# Reading a minibinder's interface with a DUF4136 protein

The starting design is an 85-residue helical minibinder. Its target is a DUF4136 domain-containing protein from Alphaproteobacteria, possibly just one domain of it.

Target: MGIRLLLASAAVFAFAAPAWAQSTPVSFSPEFQNSLEETYGVREGEVLRTAVSDAISRELTRRGVSADSASIEVTIVNAEPNRPTMQQMFDRPSLDMRSISVGGAELRATVHGANGATTEVTHRRFNHSLEDILGAATTWSEARHAIRQFAVKVADAYIATPR

Starting design: SELEELFEKFYKDGSISKEDFLWYLGMQIDYHIEDEEEHEKAEKALEKLLNKEVKDYTEEDLEDIEKYLSPEAMEMFKKFVEKNK

Structure prediction before any mutation:
Amino acid sequence: MGIRLLLASAAVFAFAAPAWAQSTPVSFSPEFQNSLEETYGVREGEVLRTAVSDAISRELTRRGVSADSASIEVTIVNAEPNRPTMQQMFDRPSLDMRSISVGGAELRATVHGANGATTEVTHRRFNHSLEDILGAATTWSEARHAIRQFAVKVADAYIATPR
Amino acid sequence: SELEELFEKFYKDGSISKEDFLWYLGMQIDYHIEDEEEHEKAEKALEKLLNKEVKDYTEEDLEDIEKYLSPEAMEMFKKFVEKNK
Repeated sequence: MGIRLLLASAAVFAFAAPAWAQSTPVSFSPEFQNSLEETYGVREGEVLRTAVSDAISRELTRRGVSADSASIEVTIVNAEPNRPTMQQMFDRPSLDMRSISVGGAELRATVHGANGATTEVTHRRFNHSLEDILGAATTWSEARHAIRQFAVKVADAYIATPR
Repeated sequence: SELEELFEKFYKDGSISKEDFLWYLGMQIDYHIEDEEEHEKAEKALEKLLNKEVKDYTEEDLEDIEKYLSPEAMEMFKKFVEKNK
């Protein structure tokens, strides 16, 4: 009964975990966190967090690079849905799916490099086109569009930041 | 699940609109497709459906969305389309 057997077993399980730990940390502004808790539902935060993390990872991969979790910090400053969230539908029975709004997001990132170098990225897009608003098929359609545009900027900033 | 509860709320009324049903499908896509590229493709397929009358849906339209839905959701969608054509 040796400690060596336990360490070997832990090493095997640790190997399986690292592939999933590459997601970029994403936080919410205090005001948007409050909107999630009071209005949209906290589950929507995870939907948006996953969208941001995946979009950035994909843009970095397209450029042939990866980033550790400490190199990029993202804040969702605000987001607005195009269609009611699940929580909104439960809380407000008078809402229906034709309650269409502009939708969009405002995002900020800090990209860290060597010797304290940082690059700030901001992106704000709220859709004003009637065609895009009417064509928004999911709750966060235009927020996801803003996130995809933001991810390009973040990946470009990552490449440009001295390491 | 919360999605199933919400759908039962809409569907048990027996008069669910196209917009409400497509919103339900969009929620399944939001919660189950994490790959943003696949989500974008699914969203475009939904957008086509949203912008057409149910009576005008083709087999190709149904096949295009089927890739992104569970077999159960797809069966429900086919029944919805049949009922509303």

All structures and binding effects here are computed, not measured.

The binder's first two helices cover the target's M86, M89, F90 and M97. Its acidic third helix and the preceding loop face the target's R58, R144 and R148. Each variant is built on and compared with the incumbent, the best design so far. Swaps are always in the binder.

## Around the target's arginines and methionines

Swapping G to N at position 26 and H to Y at position 39 is predicted to weaken binding greatly. Binder G26 grazes target T138, while H39 hydrogen-bonds to target R144. The variant has no reliable pose, and either larger side chain could be responsible.

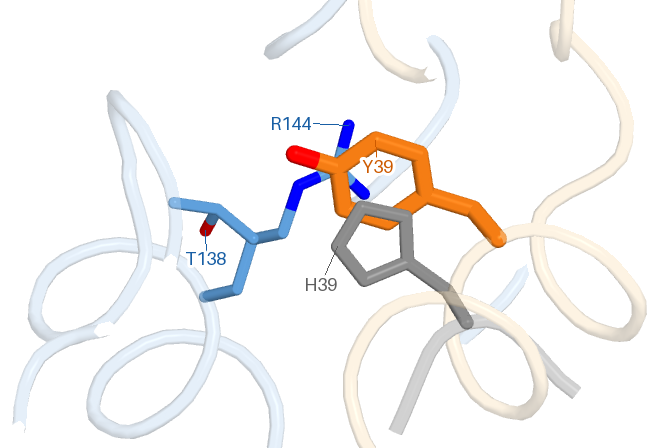
H to Y at position 39 near target T138 and R144, with the old side chain gray, the new one orange and target residues blue. In every panel, a dashed line is a polar contact in that particular model; the text counts only contacts that most of the models share.

With E to D at position 34 and E to Q at position 37, the modelled interaction gets stronger. Position 34 still rests against target T50, and Q37 replaces a salt bridge to target R58 with a hydrogen bond. These modest changes do not explain the gain. Both swaps enter the incumbent.

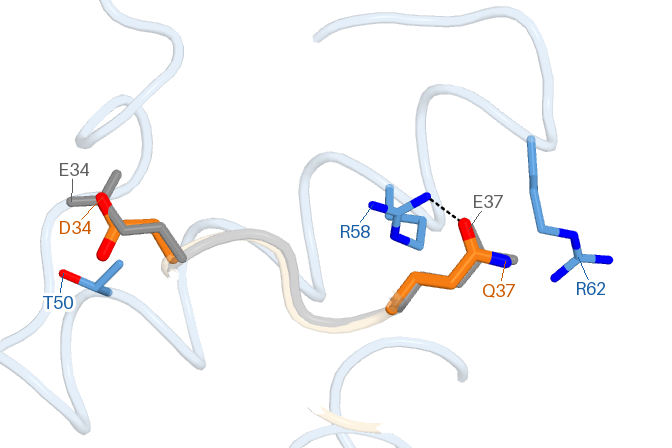
E to D at position 34 and E to Q at position 37, with target T50, R58 and R62.

Changing E to L at position 2 sharply reduces predicted binding and leaves the pose uncertain. The glutamate pairs with target R43 and lies against M86 and F90. Leucine cannot form that ion pair, though this may not be the cause.

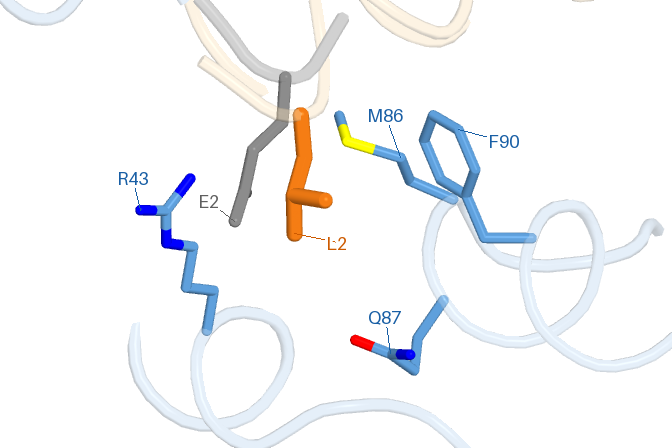
E to L at position 2, with target R43, M86, Q87 and F90.

For Y to R at position 31 with E to V at position 40, the modelled interaction gets much weaker, with no dependable pose. Binder Y31 touches target R43, V47 and M86 and hydrogen-bonds to E44, while E40 meets target R148. Both swaps make the binder more positive beside arginines, a plausible penalty.

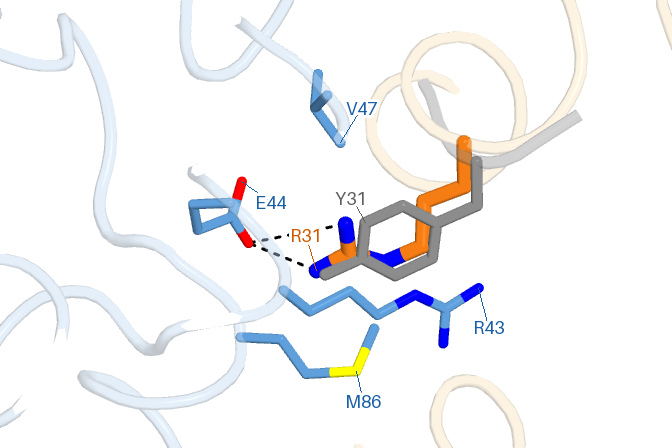
Y to R at position 31, with target R43, E44, V47 and M86.

The swap D to R at position 20 is predicted to strengthen binding. Its hydrogen bond moves from the backbone of target M97 to that of P93, and binder F10 also reaches P93. Arginine's long reach and hydrogen-bond donors probably suit this loop's carbonyls. Binder E2 and E36 lose their salt bridges to target R43 and R148, yet R20 is carried forward.

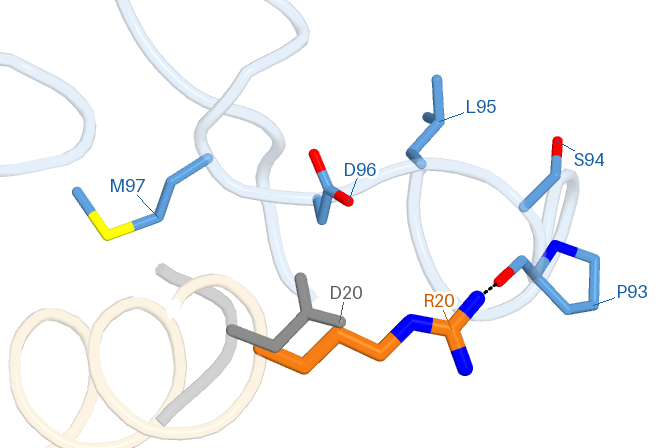
D to R at position 20, beside target residues P93 to M97.

Predicted binding is greatly reduced by E to H at position 2 with F to N at position 10. Histidine keeps the contact with target M86, but asparagine gives up the ring's packing on target M89 and only brushes P93. Lost hydrophobic contact is a likely contributor, although neither swap is tested alone.

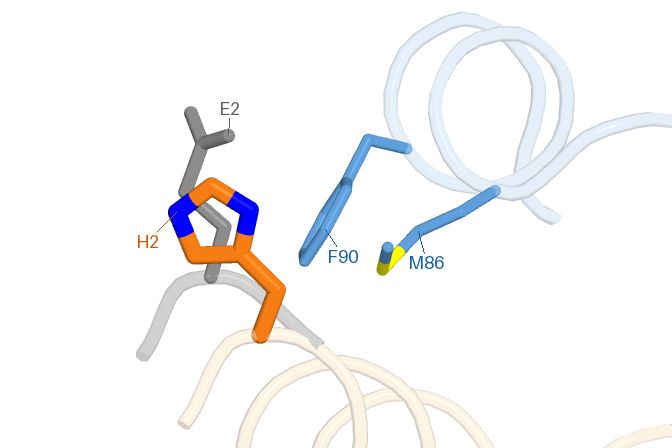
E to H at position 2, with target M86 and F90.

Combining E to D at position 36 with H to E at position 39 makes the modelled interaction far weaker, and no trustworthy pose emerges. Both original residues engage target R144, E36 by a salt bridge and H39 by a hydrogen bond. Added negative charge near an arginine is evidently not enough.

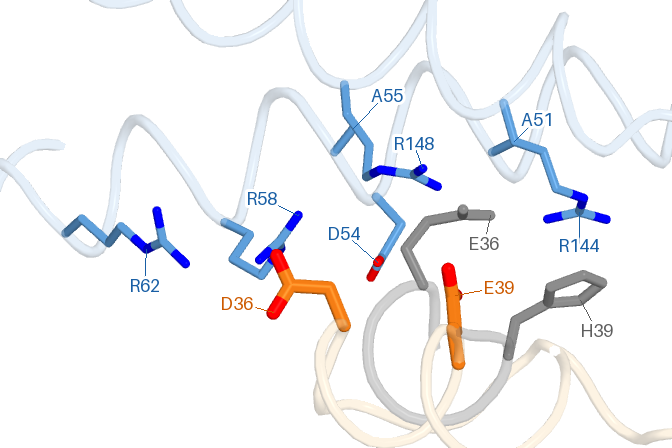
E to D at position 36 and H to E at position 39, laid onto the incumbent's pose near target D54, R144 and R148.

Together, Y to H at position 31 and E to L at position 36 are predicted to weaken binding substantially. H31 retains target E44 and V47 but loses R43 and M86. L36 lies against target R148, without the former bonds to D54 and R144. New contacts from binder D30 apparently do not compensate.

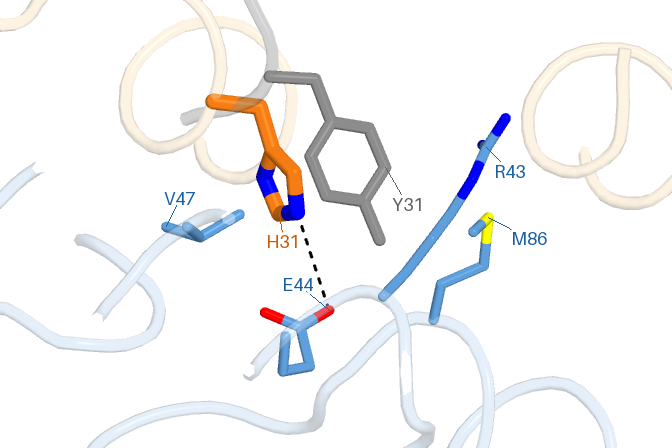
Y to H at position 31, with target R43, E44, V47 and M86.

With W to V at position 23 and Y to D at position 31, predicted binding is improved. The binder shifts: V23 sits against target P84, M89, D96 and M97, D31 forms a salt bridge with target R43, and binder F7 and F10 reach target M86 and F90, respectively. Removing two bulky rings may let the helices settle differently. The pair joins the incumbent and shares the credit.

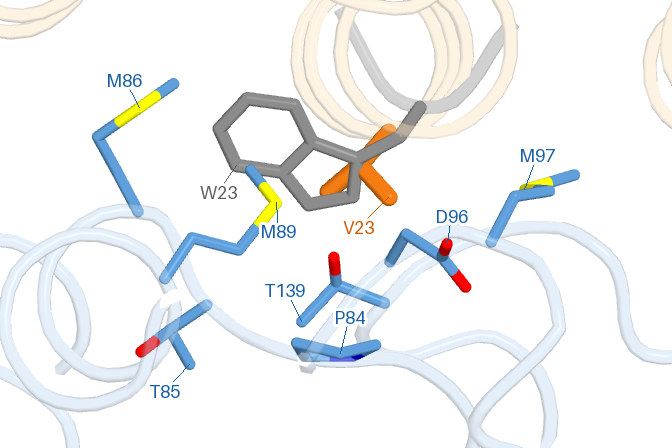
W to V at position 23, with target residues including P84, M89, D96 and M97.

## Along the target's L134 to R148 stretch

Replacing L with Y at position 46 makes the modelled interaction much weaker, with no convincing pose. Leucine fits between target M97 and A137, a nonpolar space that may be too tight for tyrosine.

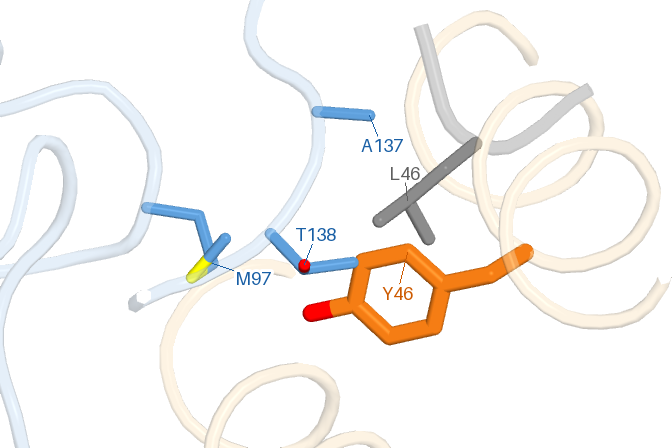
L to Y at position 46, with target M97, A137 and T138.

The pair E to D at position 36 and E to L at position 43 severely reduces predicted binding and leaves the placement unresolved. Binder E36 now only rests against target R148, whereas E43 hydrogen-bonds to target S141 and the A137 backbone. Leucine's side chain cannot make such bonds, which may contribute.

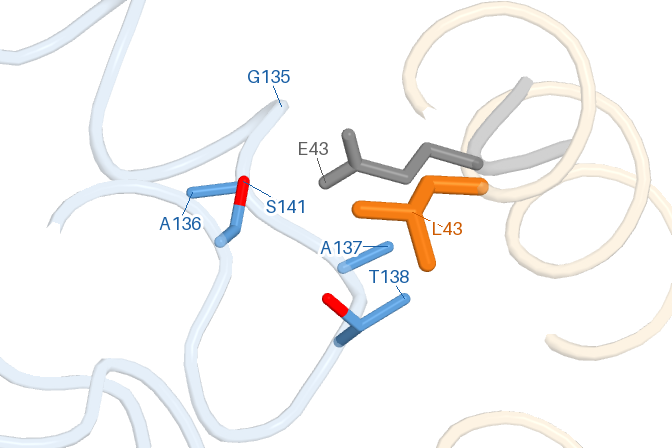
E to L at position 43, laid onto the incumbent's pose near target A137, T138 and S141.

Introducing L to Y at position 22 and E to K at position 47 is predicted to weaken binding markedly. Y22 still meets target M97, and K47 gains a hydrogen bond to the target's L134 backbone. However, binder E19 loses its salt bridge to target R98, and F7 leaves target M86. Distant losses may outweigh the local gain.

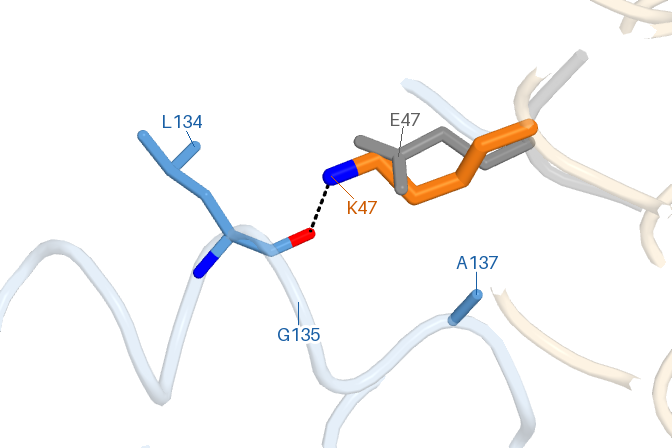
E to K at position 47, with target L134, G135 and A137.

After D to Y at position 30 and D to R at position 34, the modelled interaction is far weaker and the pose unreliable. Both aspartates pair with target R144, and D30 also hydrogen-bonds to target T138 and the backbone of T139 and W140. The swaps remove both charges, probably dismantling this network.

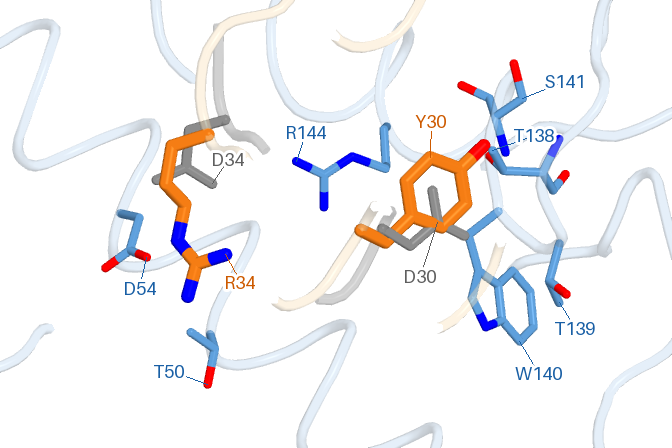
D to Y at position 30 and D to R at position 34, laid onto the incumbent's pose near target T138 to S141 and R144.

Predicted binding is essentially unchanged by E to R at position 36. Arginine hydrogen-bonds to target H145 but approaches the like charges of R125 and R148. Elsewhere, binder D34 gains a salt bridge to target R58 while D31 loses its own to R43. These effects seem to cancel, and the incumbent stays.

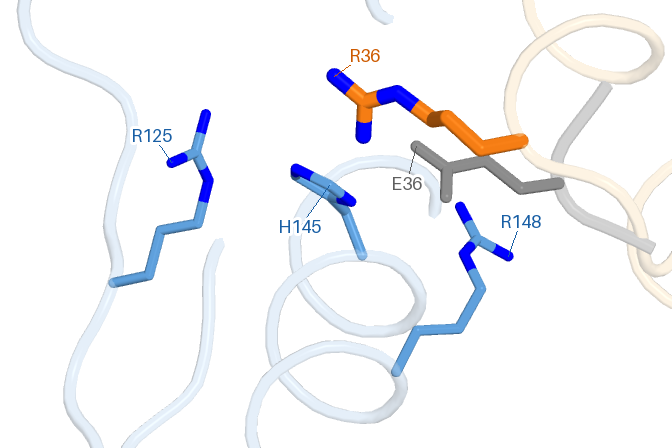
E to R at position 36, with target R125, H145 and R148.

## Where the middle helix and its neighbours meet the target

Swapping G to S at position 26 reduces predicted binding. Serine adds hydrogen bonds to target T139 and touches M97 and T138, but binder Y24 and L46 lose target M86 and A137, respectively. Even a small side chain may hold the surfaces apart, consistent with the earlier asparagine variant.

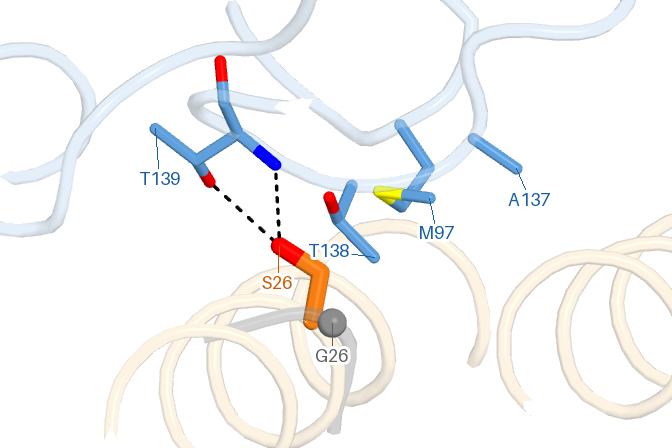
G to S at position 26, with target M97, A137, T138 and T139.

The modelled interaction gets weaker with K to R at position 9 and H to V at position 39. R9 makes closer contact with target F90, but V39 abandons target T138 and R144 and only skims R148. The loss of histidine's packing may matter, though the swaps are not separated.

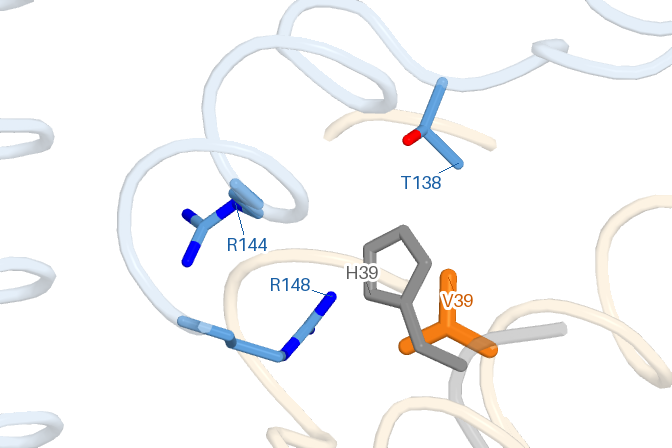
H to V at position 39, with target T138, R144 and R148.

Changing M to N at position 27 is predicted to weaken binding. Asparagine keeps target M86 and hydrogen-bonds to T139 but loses T85, and binder D30 stops packing against target W140. Methionine's longer nonpolar chain probably fills this site better.

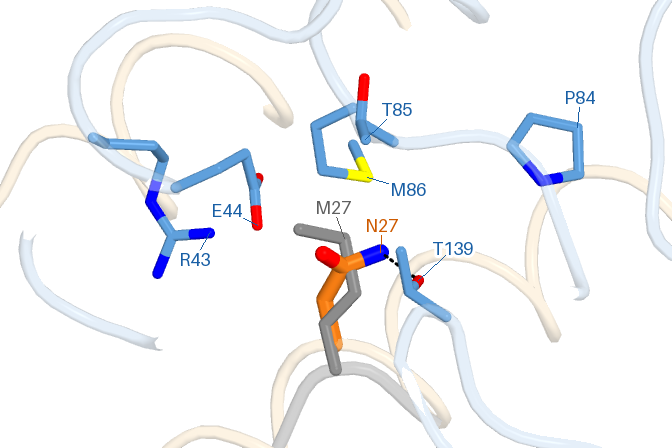
M to N at position 27, with target residues including T85, M86 and T139.

With D to H at position 30 and E to Q at position 36, predicted binding falls steeply and no credible pose remains. Binder E36 only lies against target R148 and tolerates arginine, so disruption of the D30 network around target T138 to R144 is the likelier, though unproven, cause.

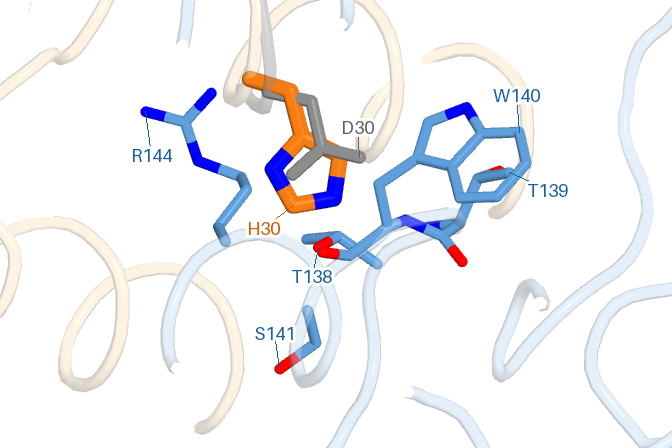
D to H at position 30, laid onto the incumbent's pose near target T138 to S141 and R144.

## What this target wants

The best design carries D to R at position 20, W to V at 23, Y to D at 31, E to D at 34 and E to Q at 37. Its interface is modelled with confidence, and its predicted binding is far stronger than the starting design's.

Final design: SELEELFEKFYKDGSISKERFLVYLGMQIDDHIDDEQEHEKAEKALEKLLNKEVKDYTEEDLEDIEKYLSPEAMEMFKKFVEKNK

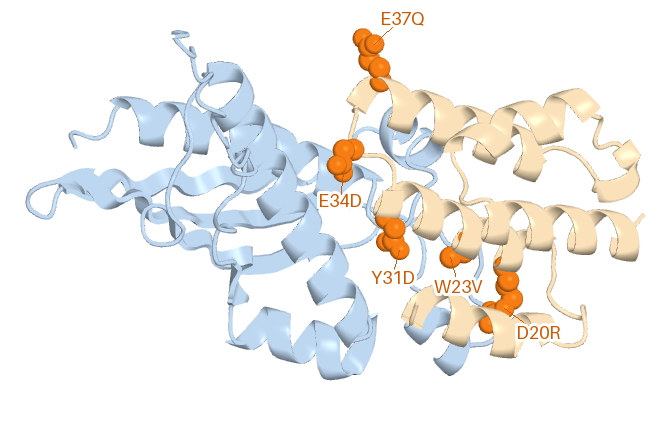
The final complex, with the target pale blue, the binder pale orange and changed side chains as orange spheres.

The predictions favor hydrophobic cover for the target's M86, M89, F90 and M97, supplied by binder F7, F10, V23, M27 and L46. They favor arginine at binder position 20, which in the final model bonds to the backbone of target M89, P93 and L95, and glycine at 26.

On the polar side, the favored design places D30 and D34 at target R144, D31 at R43, and E43 at S141 and the A137 backbone, with H39 against T138 and R144. Much of this evidence comes from paired swaps, so individual contributions remain uncertain.

The models argue against added bulk at binder positions 26 and 46, a short polar residue at 27, leucine at 2, and replacing the aspartate at 30. A new hydrogen bond is not expected to help when it costs the surrounding packing.